Biochemist: The target is the RlpA-like protein double-psi beta-barrel domain-containing protein from Wallemia: MFYKSIVVAAIASMVAAAPTQTGAPAAKRSADSYGNQATWYNAETGNRGACGQYLSNDDRFVAVGFGSPIPCGQWMGFNVNGVTSYGYVADKCAACANNHYDMSEALFTDLGSMPQGVLNDVWAWQLD

The starting antibody Fv, with its heavy (HC) and light (LC) chains each numbered sequentially, is: VH: QVQLQESGPGLVKPSQTLSLTCSFSGFPGSSRSYDDGWIRQPSGKGLEWLAYIEPDGDTYYNPSLKSRLTISKDTSKNQVSLKITSVTAADTAVYFCARGTVTGIHYWGQGTLVTVSS VL: DIQMTQSTSSLSASVGDRVTITCRASQRIDRYLAWYQQKPGKAVKLLIYYSFVLASGVPSRFSGSGSGTDYTLTISSLQQEDFATYFCQQNYDTHPTFGQGTKLEIK

Structure prediction before any mutation:
Amino acid sequence: MFYKSIVVAAIASMVAAAPTQTGAPAAKRSADSYGNQATWYNAETGNRGACGQYLSNDDRFVAVGFGSPIPCGQWMGFNVNGVTSYGYVADKCAACANNHYDMSEALFTDLGSMPQGVLNDVWAWQLD
Amino acid sequence: QVQLQESGPGLVKPSQTLSLTCSFSGFPGSSRSYDDGWIRQPSGKGLEWLAYIEPDGDTYYNPSLKSRLTISKDTSKNQVSLKITSVTAADTAVYFCARGTVTGIHYWGQGTLVTVSS
Amino acid sequence: DIQMTQSTSSLSASVGDRVTITCRASQRIDRYLAWYQQKPGKAVKLLIYYSFVLASGVPSRFSGSGSGTDYTLTISSLQQEDFATYFCQQNYDTHPTFGQGTKLEIK
């Protein structure tokens, strides 16, 4: 079972499993995907997100589907129409398929406008 | 618009307790979404973190100063406070309040100078 | 505690120069490193987080790199407004710490 997250490590401690960001370069992974969908949500619910942290709409993070193999704390890159931004997995999204990323307001607005509601043809990849 | 405002005494005598307060305003969401803290900068020197407090009230202190520091939070007033006991001339600095997340310290106050002098 | 070392305390450069500022951690911090810009009379500004990710509104001439213990901030074409002191900061553990700062002076 793969396990990695700075957020989870702080909770599980907790700190026992510091994120294992390997010595590989911070460059894009070749195993990226495209055709993903991005939405945004208000993460400031008064409750911790599914990865155990209180979340700010000003931070750059994403919720992934419950079936997603992408672990809490995993840093990801996203590209829409040549614009790139980055965020970490901080939450889970019950309505999300594995190709759907529900973004913090800050992350979404780096890539599009909130009135759009949905961004299509999103490239997504996991950082080393 | 977002603002962080430090409030403090300006001048404190040695051996007394330094008390600082930070007021947060203009944030569109809940203040419970941030870590709040204090950083100081002695004249002509680098930045030294002092303490921060998490949304659930957990506190973290600079180990070299831990016995003298107390950070506290009043969420109803959107305020975070720091106390430093038994101050000396080495505590003379500009004191910043700060608000951040996992990705870093997104918001800094303008700083308030505190001088420790007889 | 994790010590952060900026080996250069000040740097002089001209407008248009490429400038590199270095930062070293006393242990691996797995890219949990941020860069800040401090100018007199202004609030400190977050430039880069997670070693290489630009904060919102930061000009693209700023870039960051590094992993493990060794990190750099690069300004690809120095501008007049880039005169400032630059600090690195780790947020890998529960005790964030700063480098000593590098003052960038423009000739």
């Amino acid at each position: 079972m793969f396990y990695k997250s700075i957020v989870v490590a702080a909770i599980a401690s907790m700190v026992a499993a510091a994120p294992t960001q390997t010595g590989a370069p911070a460059a894009k992974r070749s195993a990226d995907s495209y055709g993903n969908q991005a939405t945004w949500y208000n993460a400031e619910t008064g409750n911790r997100g599914a990865c155990g942290q209180y979340l700010s709409n000003d931070d750059r993070f994403v919720a992934v589907g419950f079936g997603s193999p992408i672990p809490c704390g995993q840093w990801m890159g996203f590209n829409v129409n040549g614009v790139t931004s980055y965020g970490y997995v901080a939450d889970k999204c019950a309505a999300c398929a594995n190709n759907h990323y529900d973004m913090s307001e800050a992350l979404f607005t780096d890539l599009g406008s909130m009135p759009q509601g949905v961004l299509n043809d999103v490239w997504a990849w996991q950082l080393d | 618009q977002v603002q962080l405002q430090e409030s403090g005494p300006g001048l404190v005598k040695p051996s007394q307790t330094l008390s600082l307060t930070c007021s947060f305003s203009g944030f569109p969401g809940s203040s419970r979404s941030y870590d709040d803290g204090w950083i100081r900068q002695p004249s002509g020197k680098g930045l030294e973190w002092l303490a921060y407090i998490e949304p659930d009230g957990d506190t973290y202190y600079n180990p070299s100063l831990k016995s003298r520091l107390t950070i506290s939070k009043d969420t109803s007033k959107n305020q975070v406070s720091l106390k430093i006991t038994s101050v000396t001339a080495a505590d003379t600095a500009v004191y910043f309040c700060a608000r951040g997340t996992v990705t870093g310290i997104h918001y800094w106050g303008q700083g308030t100078l505190v001088t420790v002098s007889s | 505690d994790i010590q952060m070392t900026q080996s250069t305390s000040s740097l002089s450069a001209s407008v248009g120069d490429r400038v590199t500022i270095t930062c070293r951690a006393s242990q691996r911090i797995d890219r949990y490193l941020a860069w800040y810009q401090q100018k007199p009379g202004k609030a400190v500004k977050l430039l880069i987080y997670y070693s290489f990710v630009l904060a919102s509104g930061v000009p693209s001439r700023f870039s960051g790199s590094g992993s493990g213990t060794d990190y750099t901030l690069t300004i690809s074409s120095l501008q007049q407004e880039d005169f400032a002191t630059y600090f690195c900061q780790q947020n890998y553990d529960t005790h964030p710490t700063f480098g000593q700062g590098t003052k960038l002076e423009i000739k």

Structural biologist: All the structures and binding outcomes we discuss are computed, and none is measured.

Biochemist: The first trial is LC Y50->M, in CDR-L2, where the tyrosine rests against target W75. Will it let the binder engage the target more strongly?

Structural biologist: No, far less strongly, the prediction says. No reliable binding pose emerges, perhaps because flexible methionine cannot replace a flat ring against tryptophan. The starting design remains our template.

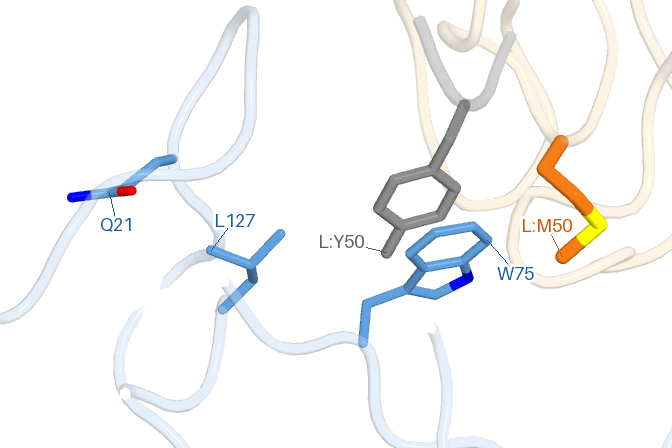
LC Y50->M near target Q21, W75 and L127, with the old side chain gray, the new one orange and target residues blue. Only one of the repeated predictions is pictured each time, with dashes for its possible hydrogen bonds; the text goes by what most predictions agree on, which may be fewer bonds.

Biochemist: LC F52, in the same loop, lies against target Y86 and L127. Would the F52->L variant bind less well than the template?

Structural biologist: No, it is predicted to bind about as well. Leucine keeps target Y86 but loses L127, and packing on target D58 and R60 lapses elsewhere. A smaller hydrophobic residue seems adequate, but the template keeps phenylalanine.

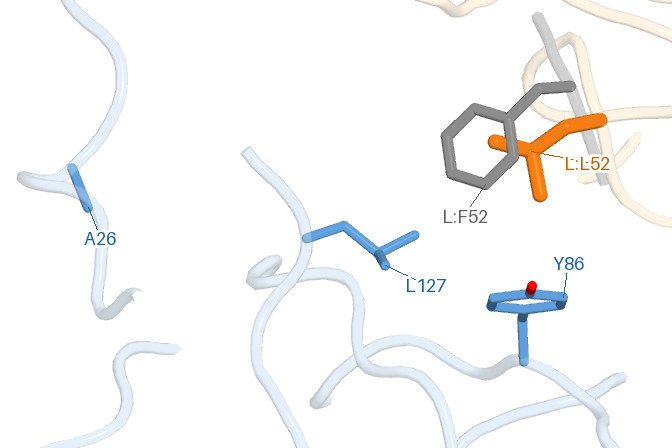
LC F52->L beside target Y86 and L127.

Biochemist: HC Y34 in CDR-H1 hydrogen-bonds to target S56 and D58, while LC V53 in CDR-L2 touches target Y86. Is binding diminished in the HC Y34->V/LC V53->W variant?

Structural biologist: Yes, predicted binding is greatly diminished, and the pose is uncertain. Valine cannot make tyrosine's side-chain hydrogen bonds, and tryptophan may crowd its site. Either could be responsible.

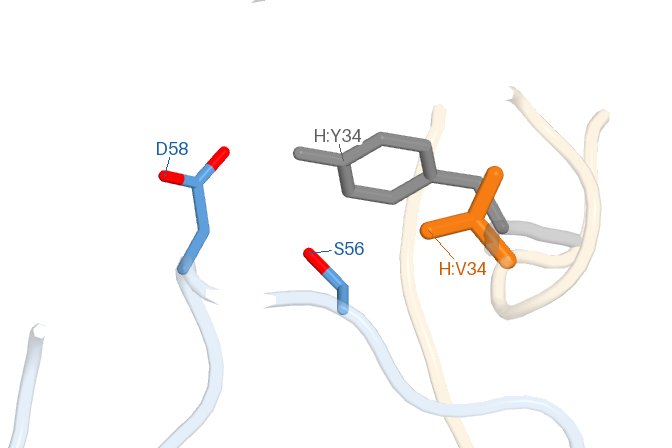
HC Y34->V, overlaid on the template's pose, with target S56 and D58.

Biochemist: Back to LC Y50 and its contact with target W75. Does Y50->L improve complementarity?

Structural biologist: No, modelled binding worsens sharply, with no convincing placement on the target. Hydrophobicity alone apparently does not satisfy this position.

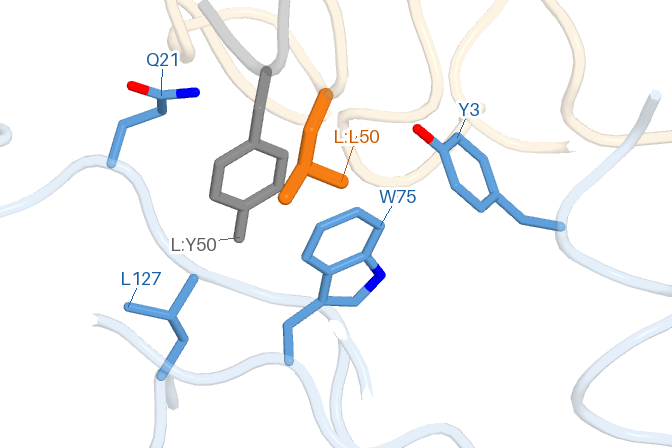
LC Y50->L near target Q21, W75 and L127.

Biochemist: HC S33 in CDR-H1 sits against target E44 and S56 and hydrogen-bonds to the backbone of target L55. Will S33->D make the binder hold on more strongly?

Structural biologist: No, it is expected to hold far more weakly. There is no dependable pose, but aspartate would plausibly repel target E44, and it lacks serine's hydrogen-bond donor.

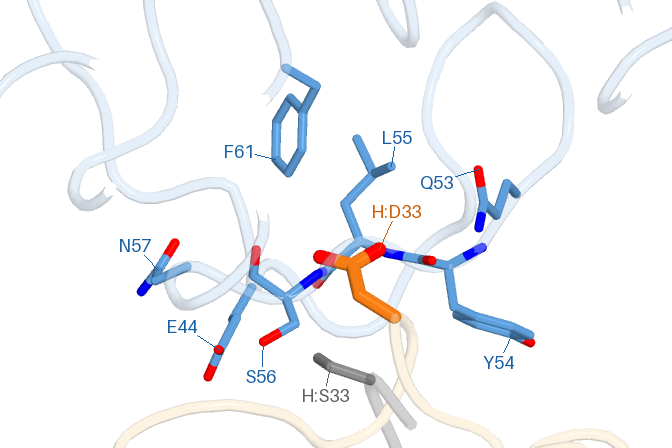
HC S33->D, overlaid on the template's pose, among target E44, L55 and S56.

Biochemist: HC Y107 in CDR-H3 leans on target D58 and hydrogen-bonds to it. Would the Y107->V variant bind less well?

Structural biologist: No, about as well in the prediction. Valine makes no lasting contact, the pose shifts, and some packing on target D59 and R60 goes. The tyrosine's contacts appear dispensable, though the template stays as it is.

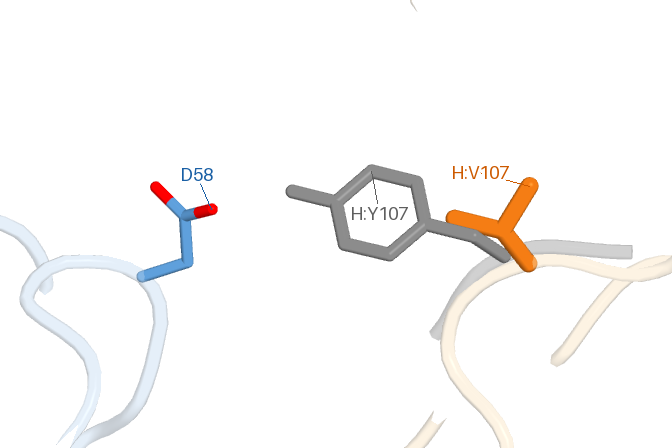
HC Y107->V beside target D58.

Biochemist: LC R31 in CDR-L1 hydrogen-bonds to the backbone of target D128. Is binding diminished with R31->V?

Structural biologist: Yes, computed binding falls steeply, and the binder finds no clear position. Target D128 is an acidic residue at the chain's end, which probably suits a long, positive donor much better than valine.

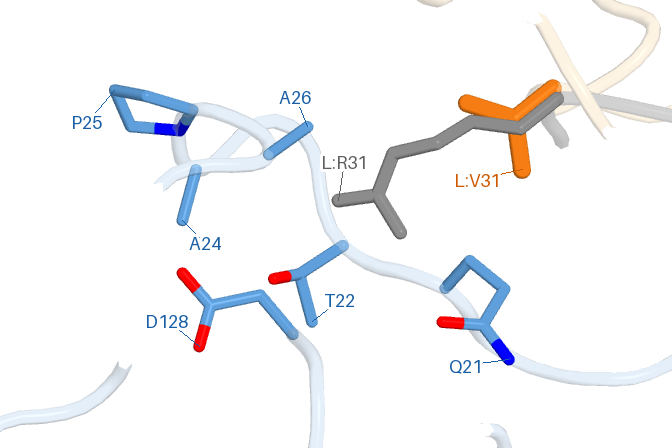
LC R31->V, overlaid on the template's pose, near target P25 and D128.

Biochemist: LC V53 touches target Y86. Does V53->F improve the fit?

Structural biologist: No, predicted binding is much worse, without a trustworthy pose. The ring may be too bulky here, which suggests that the tryptophan could have been enough to harm the earlier pair.

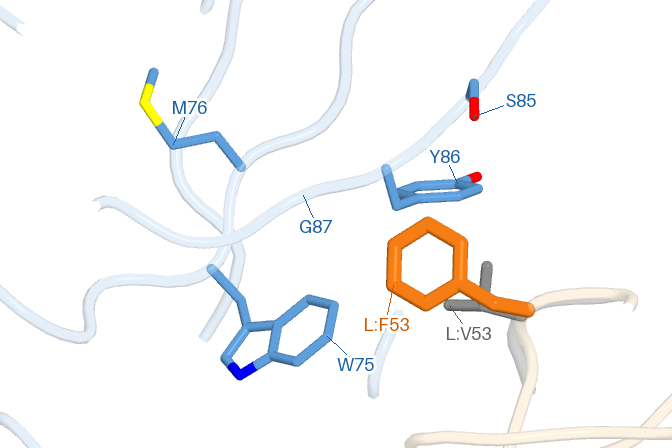
LC V53->F, overlaid on the template's pose, with target W75 and Y86.

Biochemist: Will LC R31->I, replacing the arginine that bonds to target D128, strengthen engagement?

Structural biologist: No, engagement is predicted to be far weaker, and the complex is poorly defined. Isoleucine is larger than valine but likewise offers no charge or side-chain donor, which is probably what matters.

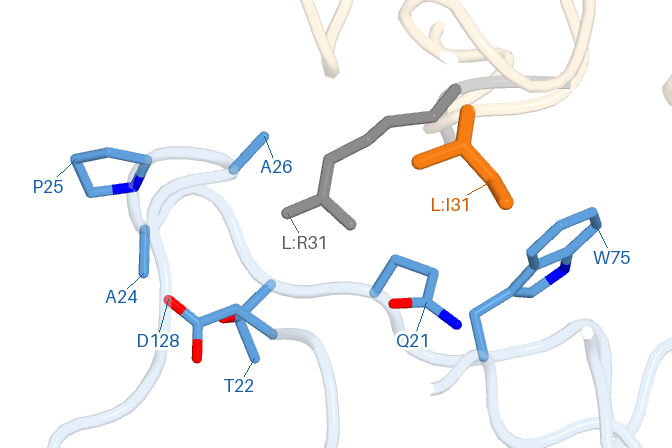
LC R31->I, overlaid on the template's pose, near target P25, W75 and D128.

Biochemist: LC Y50->T keeps a hydroxyl where tyrosine meets target W75. Would this variant bind less well than the template?

Structural biologist: Yes, far less well by prediction, with no settled pose. Since methionine, leucine and threonine all fall short, the aromatic ring is the likeliest requirement.

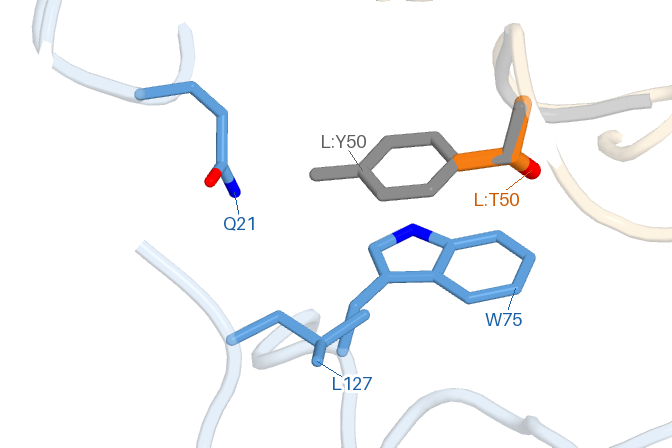
LC Y50->T, overlaid on the template's pose, with target Q21, W75 and L127.

Biochemist: HC Y107->R/LC R31->E changes the residues that hydrogen-bond to target D58 and D128, respectively. Is binding diminished?

Structural biologist: Yes, modelled binding drops greatly, and no pose is reliable. Glutamate near target D128 could be repelled, in keeping with the other losses at LC R31, but this trial cannot separate the two substitutions.

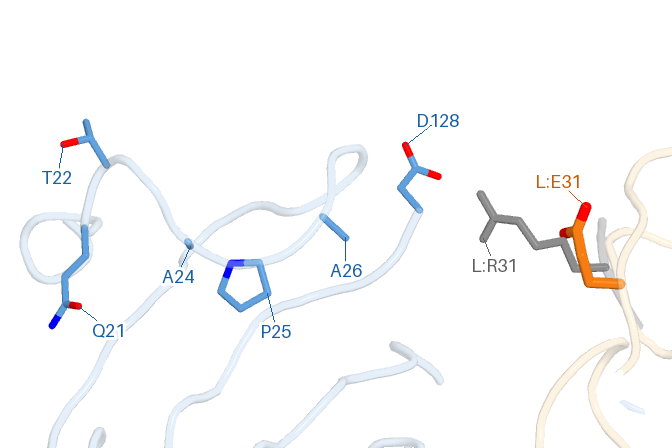
LC R31->E near target Q21, P25 and D128.

Biochemist: HC V102 in CDR-H3 rests on target Y88. Does V102->F improve complementarity?

Structural biologist: Yes, predicted binding improves, and this becomes the template. Phenylalanine keeps target Y88, reaches target Q53 and forms a backbone hydrogen bond with target M1. Salt bridges appear from HC E54 to target R48 and from LC R31 to target D128, while some contacts with target G46, D58 and R60 go. The ring probably fills space that valine leaves empty.

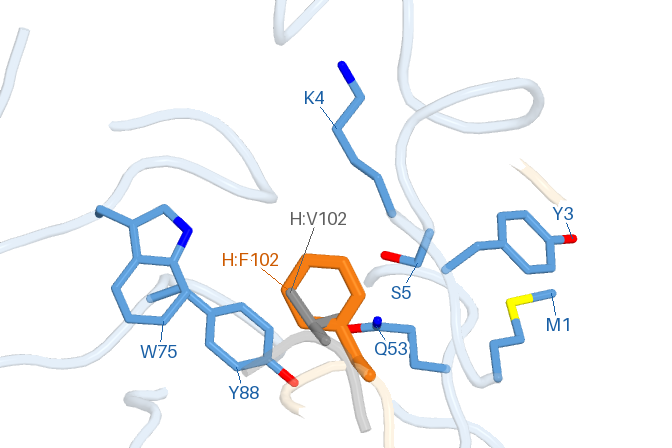
HC V102->F among target M1, Q53 and Y88.

Biochemist: In this template, HC T103 in CDR-H3 hydrogen-bonds to target D59. Framework residue LC Y49 hydrogen-bonds to target R60 and touches target W75. Will HC T103->H/LC Y49->W give stronger engagement?

Structural biologist: No, the prediction is far weaker. Histidine lies against target D59 and W75, and tryptophan against target R60 and W75, but both hydrogen bonds vanish. The pose shifts, and HC F102 loses its bond to target M1. Two enlarged residues may crowd the same patch, though neither can be blamed alone.

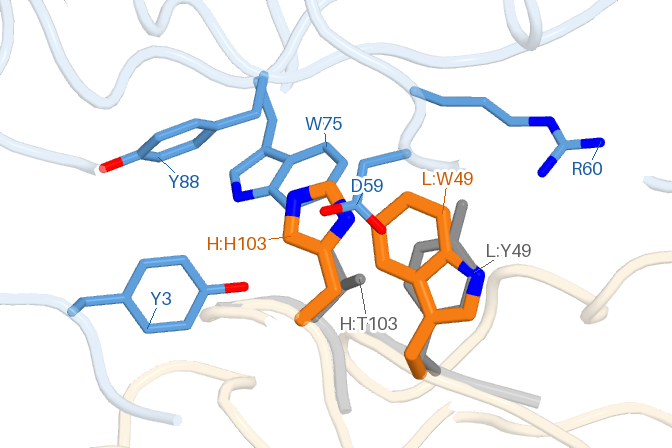
HC T103->H/LC Y49->W with target D59, R60 and W75.

Biochemist: LC L54 in CDR-L2 hydrogen-bonds through its backbone to target R60. Would the L54->E variant bind less well?

Structural biologist: No, it is expected to bind about as well, so the template keeps leucine. The backbone bond survives, presumably because it needs no particular side chain. Elsewhere, contacts with target F2 appear, while the bond to target M1 and the salt bridge to target D128 go.

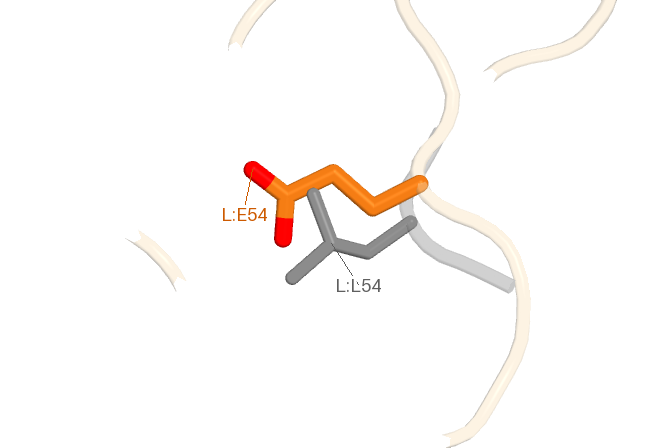
LC L54->E, with no target residue close enough to draw.

Biochemist: HC G100 in CDR-H3 only grazes target F2, and LC D93 in CDR-L3 just brushes target Y3. Is binding diminished in HC G100->K/LC D93->E?

Structural biologist: No, predicted binding is enhanced, and both substitutions join the template. Neither new residue holds a steady contact. The pose shifts, with HC Y34 bonding to target S56 and LC F52 reaching target P25, while contacts with target M1 and F2 are lost. These changes do not clearly explain the gain or show which substitution supplies it.

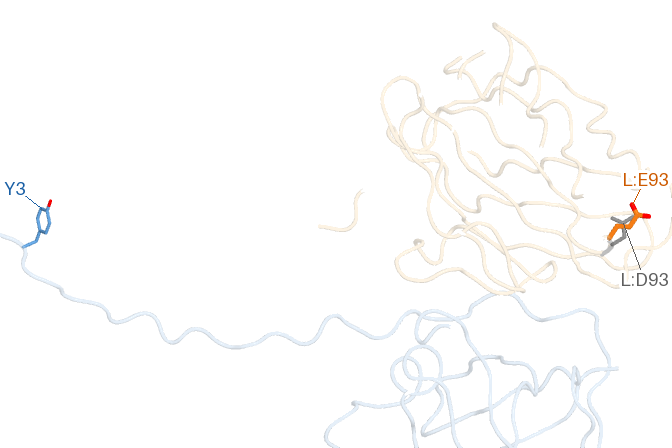
LC D93->E near target Y3.

Biochemist: The backbone of LC L54 now bonds to target Q21 as well as R60. Does L54->K improve the interface?

Structural biologist: No, computed binding is essentially unchanged, and leucine stays. Lysine keeps the same bonds, which again suggests that this position works through its main chain.

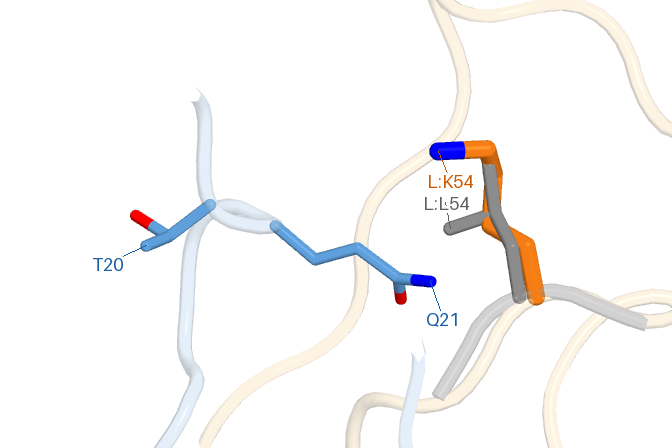
LC L54->K near target T20 and Q21.

Biochemist: LC Y49 still hydrogen-bonds to target R60 and lies against target W75. Will Y49->V let the binder engage more strongly?

Structural biologist: Yes, more strongly in the prediction, making this the new template. Valine has no persistent target contact, and LC Y32 loses its hydrogen bond to target W75, so the contacts do not account for the gain. A smaller residue might let its neighbors settle better, which would also fit the poor result of the pair containing LC Y49->W.

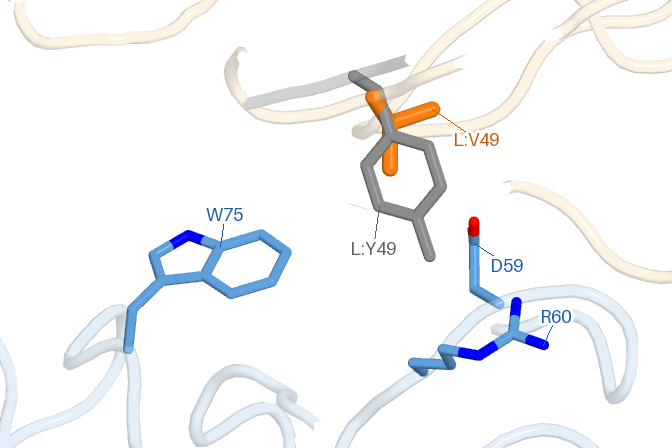
LC Y49->V with target D59, R60 and W75.

Biochemist: Which design is best overall?

Structural biologist: The one carrying HC G100->K/HC V102->F/LC Y49->V/LC D93->E. It is predicted to bind far better than the start, with a confidently modelled interface: VH: QVQLQESGPGLVKPSQTLSLTCSFSGFPGSSRSYDDGWIRQPSGKGLEWLAYIEPDGDTYYNPSLKSRLTISKDTSKNQVSLKITSVTAADTAVYFCARKTFTGIHYWGQGTLVTVSS VL: DIQMTQSTSSLSASVGDRVTITCRASQRIDRYLAWYQQKPGKAVKLLIVYSFVLASGVPSRFSGSGSGTDYTLTISSLQQEDFATYFCQQNYETHPTFGQGTKLEIK

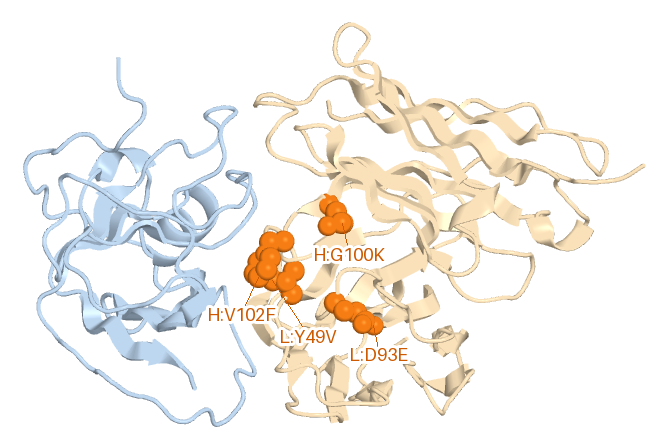
The whole final complex, with the target pale blue, the binder pale orange and the side chains that differ from the start as orange spheres.

Biochemist: What does this target want from a binder?

Structural biologist: The predictions favor rings against its aromatic strand residues: tyrosine at LC 50 on target W75, and phenylalanine at HC 102 on target Y88 and the nearby loop residue Q53. LC 52 accepts phenylalanine or leucine against target Y86, while compact valine is favored at LC 49 and LC 53.

On the target's polar loops, they favor a small, neutral donor at HC 33, beside target E44. The modelled interface also has HC Y34 bonding to target S56 and D58, HC T101 and T103 bonding to target D59, and HC E54 and D56 pairing with target R48, though no trial isolates those residues. Arginine is preferred at LC 31, even though its contact with target D128 does not persist in the final complex. HC K100 and LC E93 are favored as a pair, while LC 54 tolerates either charge and HC 107 tolerates valine.

The predictions argue against removing the ring at LC 50, putting an acid at HC 33, making LC 31 hydrophobic, adding bulk at LC 53, or enlarging HC 103 and LC 49 together.